Scientist: The target is a DUF3211 domain-containing protein from Sulfolobaceae, with this sequence: MSEVLNYTLQEIQEGKYKIETDEENLELILHPVLLKVFKKDDKYSFVVQNIISVNTDKPRFGPLCSSNTLNSRPAKIRKIEVLNEPKIVLKIDEKIFNIIIKVTNISIYPDYRDSFGSPCVMVSTVVLY

The starting design is a 63-residue minibinder: MKRYVFELSLYDSDNGNKLLKEEIFSVLNYSLEEAEDILDLKVENMADQFGKDEDDVEVERLN

A model of the two together, with the target as the first chain:
Amino acid sequence: MSEVLNYTLQEIQEGKYKIETDEENLELILHPVLLKVFKKDDKYSFVVQNIISVNTDKPRFGPLCSSNTLNSRPAKIRKIEVLNEPKIVLKIDEKIFNIIIKVTNISIYPDYRDSFGSPCVMVSTVVLY
Amino acid sequence: MKRYVFELSLYDSDNGNKLLKEEIFSVLNYSLEEAEDILDLKVENMADQFGKDEDDVEVERLN
Repeated sequence: MSEVLNYTLQEIQEGKYKIETDEENLELILHPVLLKVFKKDDKYSFVVQNIISVNTDKPRFGPLCSSNTLNSRPAKIRKIEVLNEPKIVLKIDEKIFNIIIKVTNISIYPDYRDSFGSPCVMVSTVVLY
Repeated sequence: MKRYVFELSLYDSDNGNKLLKEEIFSVLNYSLEEAEDILDLKVENMADQFGKDEDDVEVERLN
């Protein structure tokens, strides 16, 4: 049976990326949110949800992000500059835990736009602890 | 370097195997073996999000 644990949040660092594509340059911010810490069979588990913010230097309107977004052609990414790596540091009792959020892929779908003219994005991550 | 694309489907084995969540997960990596190691971590992450076991997650490679 799993046991939900209390913790003290020590640090949250957003991921920050500058992304150059064929069509536009983007700033992407990944905000990791720690939702729950629990323990099952002497193993710690951390539930993290990410919130993605994206801005473009060439805002333009288009169809809103939807389930059809993934069927469109992704942009060709020329360069990703990592300004910050996302991480969470917390304390449970006297132990310090460094939770790494590893970005495994970023895909940009410029044919679909949010309400502010930025392209729709898909960011895949895993949580390492 | 290749993008590996997976569809993960989490089922509630305690409630008629109803679908709880479906997610498209991608890994950009040099090797399938390393991408699959990363996928195993994602399966654990997804199961944990709903308090389920890794055995409740089904994986299909889309490419």

Where do they meet?

Colleague: Mostly on the target's strands. The binder's second strand lies along target Thr104, Asn105 and Ser124, and its first helix runs from target Val126 and Val127 toward Val47 and Lys43. The structures and the effect of every sequence change are computed, not measured. Each candidate is compared with the baseline, the best design so far.

Scientist: What does N45L do in the binder's helix?

Colleague: It is predicted to weaken binding greatly. Binder Asn45 hydrogen-bonds to the backbone of target Val127 and rests against that residue. Leucine is similar in size, but its side chain cannot form that bond, which may be why no reliable complex emerges.

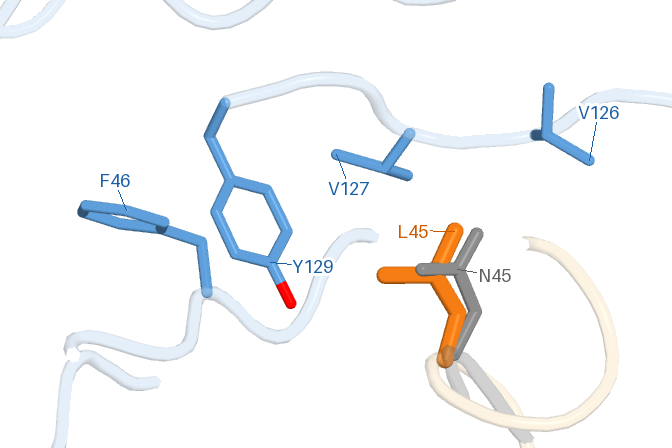
N45L overlaid on the earlier pose near target Val126 and Val127, with the old side chain gray, the new one orange and target residues blue. These views use one predicted model apiece and draw its polar contacts as dashes; only those that persist from model to model count as bonds in the text.

Scientist: And R3I, on the first strand?

Colleague: This candidate is predicted to bind far worse. Binder Arg3 lies against target Asn105 and hydrogen-bonds to Ser107. Isoleucine has neither the reach nor the polar tip, but its placement is too uncertain to show what matters.

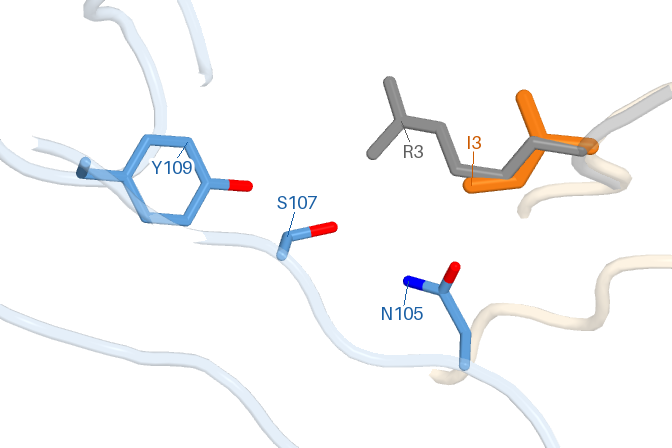
R3I overlaid on the earlier pose, with target Asn105, Ser107 and Tyr109.

Scientist: How about S26P, on the second strand?

Colleague: It is predicted to be strongly deleterious. The backbone of binder Ser26 hydrogen-bonds to target Thr104 and Ser124. Proline still touches target Asn105 and adds Met122, but those bonds vanish, as do the ones from binder Arg3 to target Ser107 and binder Lys42 to target Thr125. With no backbone NH, proline probably disrupts the strand pairing.

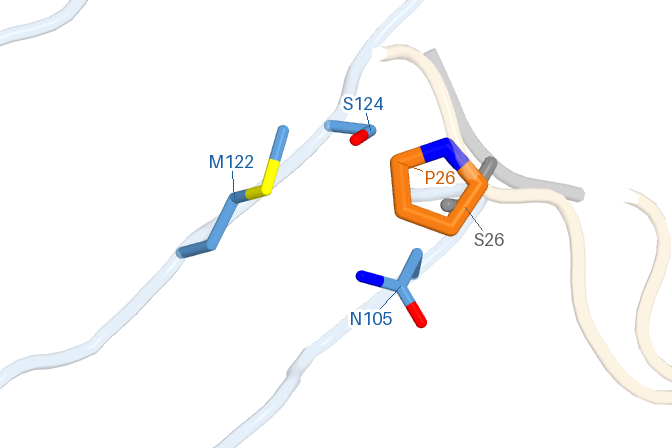
S26P with target Asn105, Met122 and Ser124.

Scientist: What happens next door with F25V?

Colleague: Binding is predicted to weaken sharply. The ring of binder Phe25 covers target Thr104, Ser124, Thr125 and Val126, whereas the valine candidate has no dependable docking position. Valine suits strands, but is probably too small for this patch.

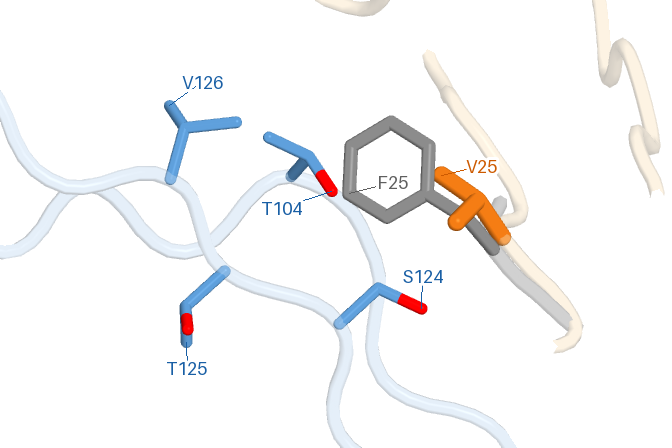
F25V overlaid on the earlier pose, with target Thr104, Ser124, Thr125 and Val126.

Scientist: And S26N?

Colleague: It is predicted to bind much worse, with no convincing arrangement of the two chains. Asparagine keeps the NH that serine uses for pairing, so the difficulty may be its larger side chain beside target Asn105 and Ser124.

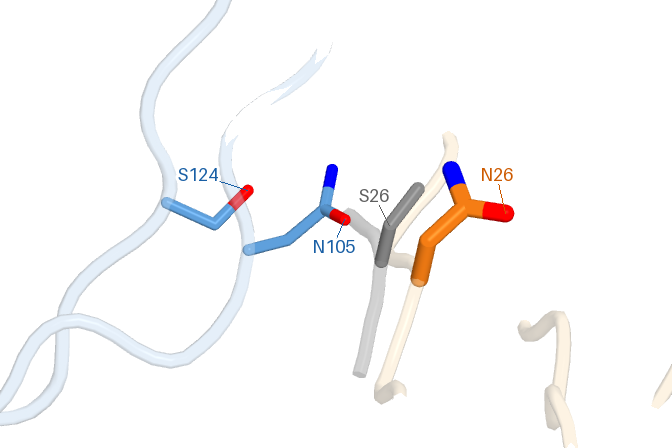
S26N with target Asn105 and Ser124.

Scientist: What about I38F, in the helix?

Colleague: It is predicted to strengthen binding, and becomes the baseline. Binder Ile38 touches only target Val126, while phenylalanine also reaches Lys102 and Thr104. Binder Leu41 now meets target Val126 and Leu128 too. The broad ring plausibly buries more nonpolar surface, including the hydrocarbon stem of the lysine.

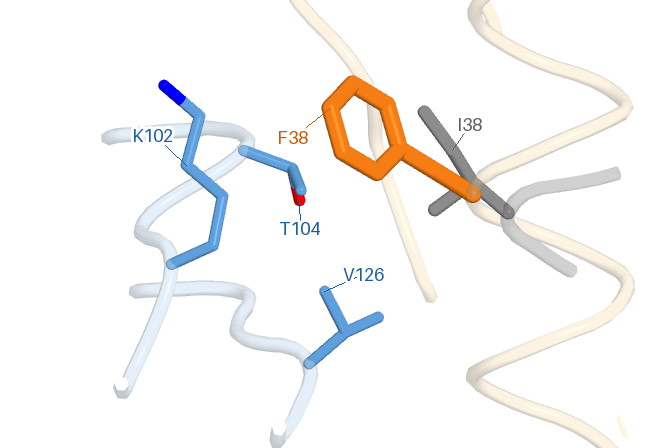
I38F with target Lys102, Thr104 and Val126.

Scientist: How does N45T fare on that baseline?

Colleague: The substitution is predicted to be highly deleterious. Threonine gives up the asparagine's hydrogen bond and packing with target Val127 and only grazes target Phe46. Binder Leu41 loses its new contacts as well. Polarity alone seems insufficient, perhaps because the hydroxyl cannot reach the target backbone.

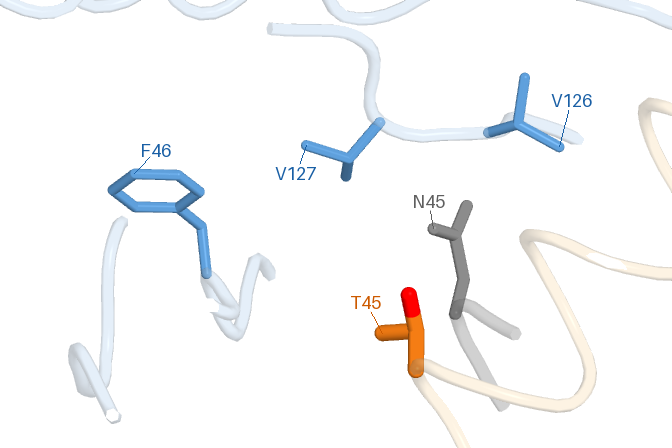
N45T with target Phe46, Val126 and Val127.

Scientist: And its neighbor, with E44Y?

Colleague: That is predicted to be about neutral, so glutamate stays. Its salt bridge to target Lys43 disappears, and tyrosine merely brushes Lys43 and Tyr129. Hydrogen bonds appear from binder Ser26 to target Asn105 and Ser124, and from binder Asp48 to target Tyr129. Either these compensate or the bridge contributes little.

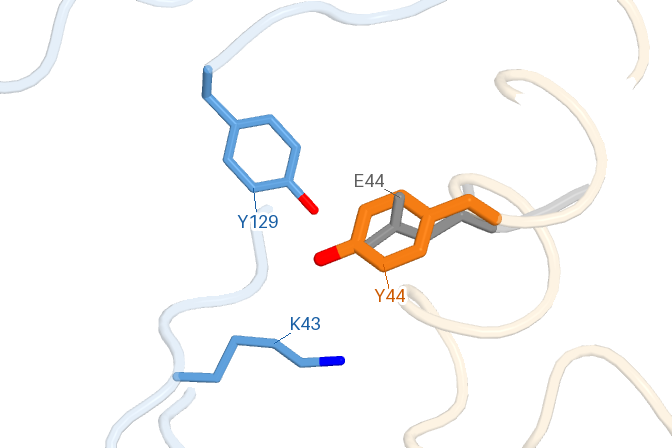
E44Y with target Lys43 and Tyr129.

Scientist: What does N45Q do?

Colleague: This candidate is predicted to bind better and takes over as the baseline. Like asparagine, glutamine lies against target Val127 and hydrogen-bonds to its backbone, while binder Leu41 loses touch with target Leu128. The contacts don't explain the gain, though the extra methylene might let the amide bond with less strain.

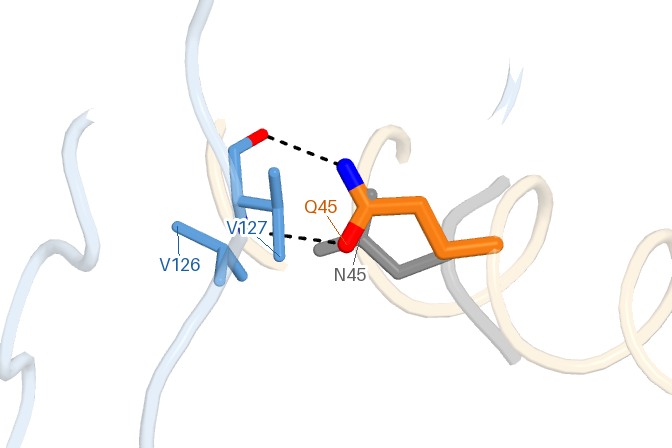
N45Q with target Val126 and Val127.

Scientist: Then Q45F?

Colleague: It is predicted to weaken binding severely. Phenylalanine leans on target Val47 and abandons Val127. Like leucine and threonine, it lacks a side-chain amide, which appears to be what the target backbone favors here.

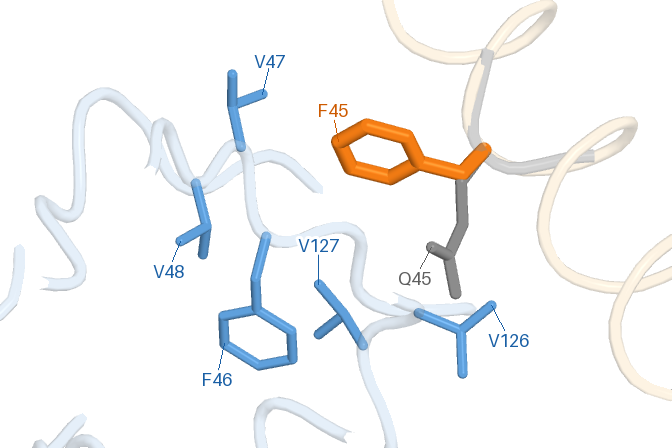
Q45F with target Phe46, Val47, Val126 and Val127.

Scientist: What about L28W, on the second strand?

Colleague: Binding is predicted to stay much the same, and leucine is kept. Both residues pair backbone to backbone with target Thr104. Tryptophan drops leucine's contact with target Asn105, and binder Met1 and Arg3 let go of target Ile77 and Ser107, respectively. The main chain seems to do the important work here.

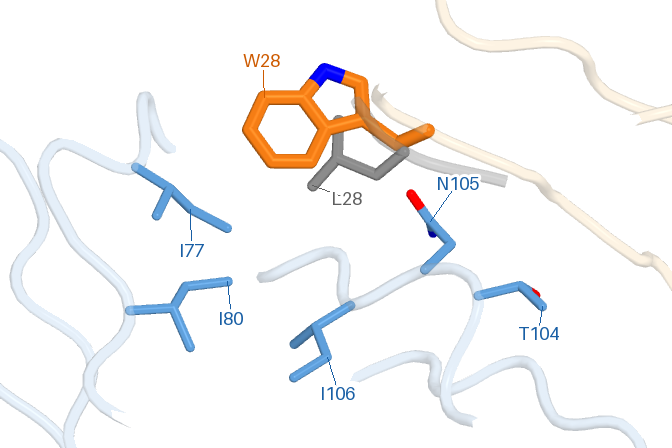
L28W with target Ile77, Thr104 and Asn105.

Scientist: And F25E?

Colleague: It is predicted to bind far worse, and the complex no longer settles into a credible model. In the baseline, binder Phe25 sits on target Thr104, Ser124 and Val126. Glutamate would put a charge there and, like valine, presumably cannot replace the ring's broad nonpolar face.

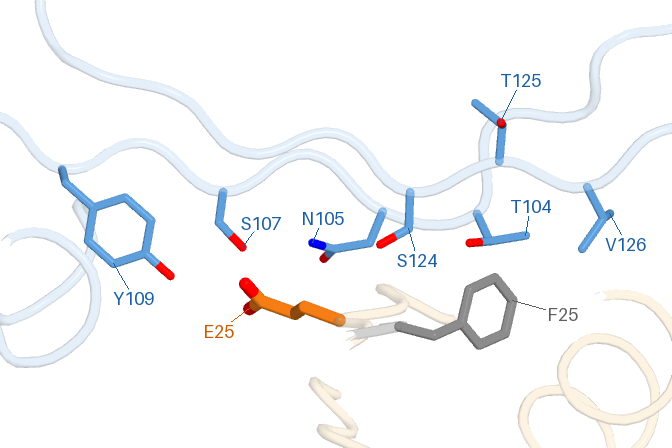
F25E overlaid on the earlier pose, with target Thr104, Ser124, Thr125 and Val126.

Scientist: How about I24H, one position earlier?

Colleague: This substitution is predicted to be essentially neutral and isn't carried forward. Binder Ile24 only skims target Leu70 and Ser124. Histidine makes fuller contact with Leu70 to no evident benefit, suggesting a peripheral position.

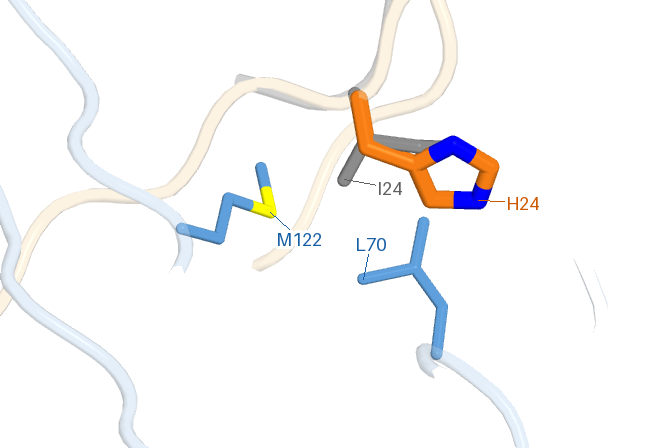
I24H with target Leu70 and Met122.

Scientist: What does V27T do on the same strand?

Colleague: It is predicted to be beneficial, giving a new baseline. Threonine has nearly valine's shape and rests on target Thr104 just as valine does. Binder Ser26 gains hydrogen bonds to target Asn105 and Ser124, while binder Arg3 loses its bonds to target Asn105 and Ser107, and binder Met1 leaves target Ile77. The strand may seat better, but E44Y brings the same Ser26 bonds without a gain, so the cause is uncertain.

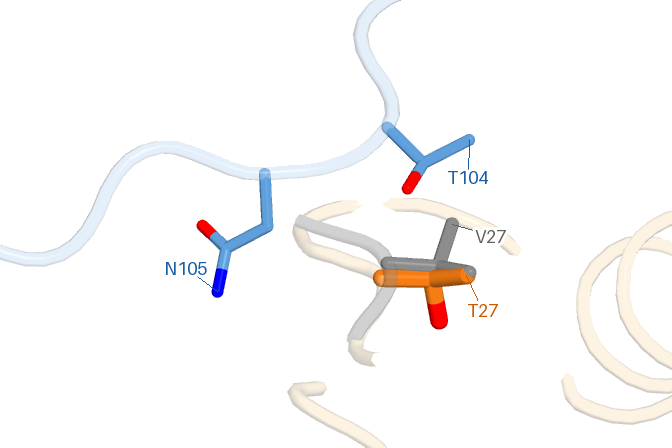
V27T with target Thr104 and Asn105.

Scientist: How does S26N behave in this background?

Colleague: Again it is predicted to bind much worse. This time the model keeps the backbone bonds to target Thr104 and Ser124, but serine's side-chain bonds to Asn105 and Ser124 are gone. Asparagine adds contact with target Met122, binder Tyr30 meets target Thr104, and binder Arg3 regains its bonds, yet these don't make up the difference. A small hydroxyl seems to fit best.

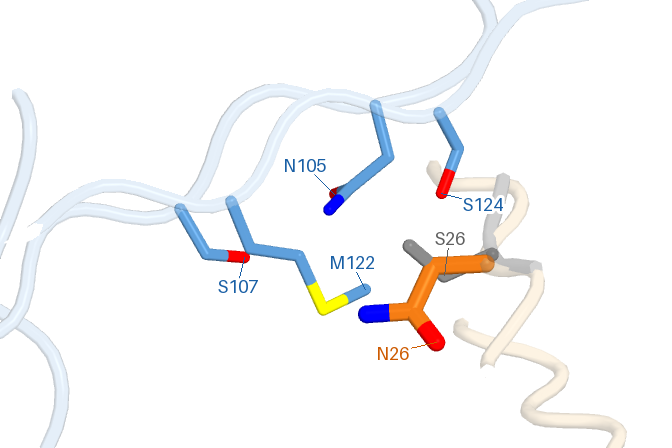
S26N with target Asn105, Ser107, Met122 and Ser124.

Scientist: And F38Y, back in the helix?

Colleague: It is predicted to weaken binding. Tyrosine touches the same target residues as phenylalanine, Lys102, Thr104 and Val126, and binder Tyr30 picks up contact with target Thr104. No lost contact accounts for the decline, but the added hydroxyl may be costly to bury.

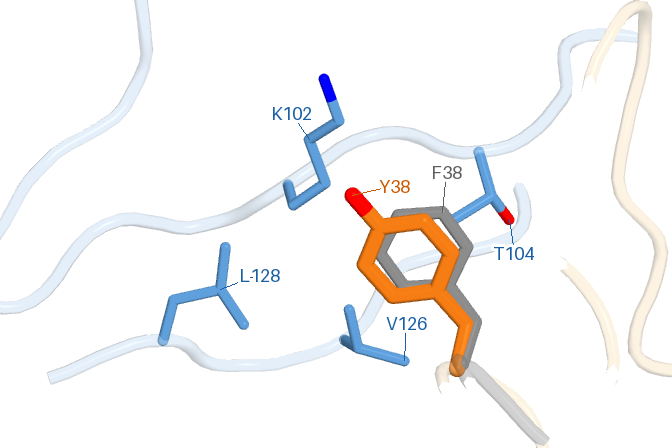
F38Y with target Lys102, Thr104, Val126 and Leu128.

Scientist: What about Y30H, in the loop after the second strand?

Colleague: That is predicted to be very deleterious. Binder Tyr30 hydrogen-bonds to target Lys102, whereas histidine finds no lasting partner on the target, and binder Leu28 slips off target Asn105. The shorter side chain probably cannot span the gap.

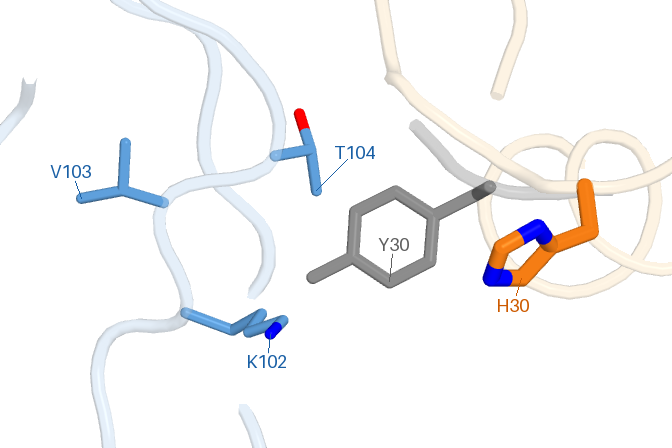
Y30H with target Lys102, Val103 and Thr104.

Scientist: And T27I?

Colleague: It is predicted to bind worse, so threonine stays. Both residues lie against target Thr104, leaving no obvious explanation in the contacts. Since threonine also outdoes valine, this position may prefer a small polar group to a purely hydrocarbon one.

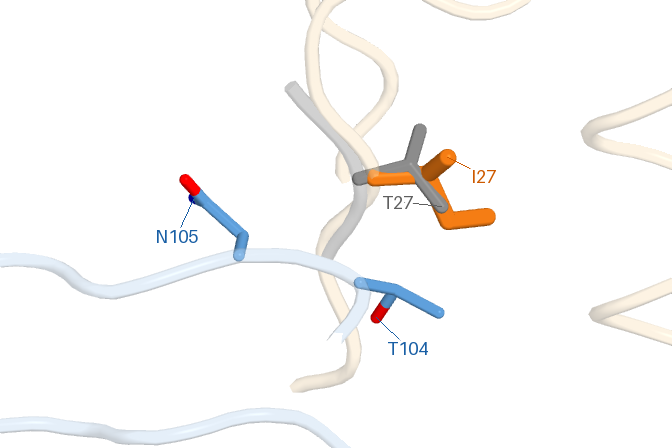
T27I with target Thr104 and Asn105.

Scientist: Which design comes out best overall?

Colleague: The one carrying V27T/I38F/N45Q. It is predicted to bind far better than the starting design, and its interface is modelled with confidence. Its sequence is: MKRYVFELSLYDSDNGNKLLKEEIFSTLNYSLEEAEDFLDLKVEQMADQFGKDEDDVEVERLN

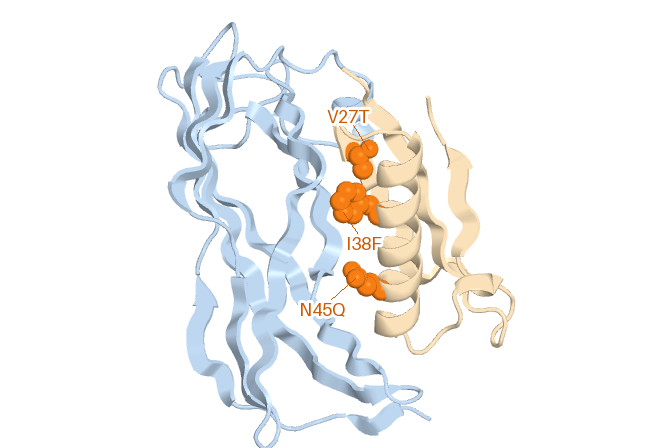
The final complex, with the target pale blue, the binder pale orange and the side chains that differ from the start as orange spheres.

Scientist: So what does this target want from a binder?

Colleague: The predictions favor a strand whose backbone pairs with target Thr104 and Ser124 through binder positions 26 and 28. They favor serine at 26, with its hydroxyl near target Asn105 and Ser124, and threonine at 27. Phenylalanines at binder positions 25 and 38 cover the patch around target Thr104, Ser124 and Val126. Binder Tyr30 reaches target Lys102, and an amide at binder position 45, preferably glutamine, meets the backbone of target Val127.

The binder's side chains at 24, 28 and 44 look more tolerant, each accepting the one substitution tried. Its Lys42, Asp48, Gln49 and Asp53 also touch the target, but their importance is untested. Binder Arg3 is best not replaced with isoleucine, although its hydrogen bonds look dispensable.

As for what to avoid in the binder, the predictions disfavor valine or glutamate at 25, proline or asparagine at 26, isoleucine at 27, histidine at 30, a hydroxyl on the ring at 38, and trading the amide at 45 for a hydrophobic or shorter side chain.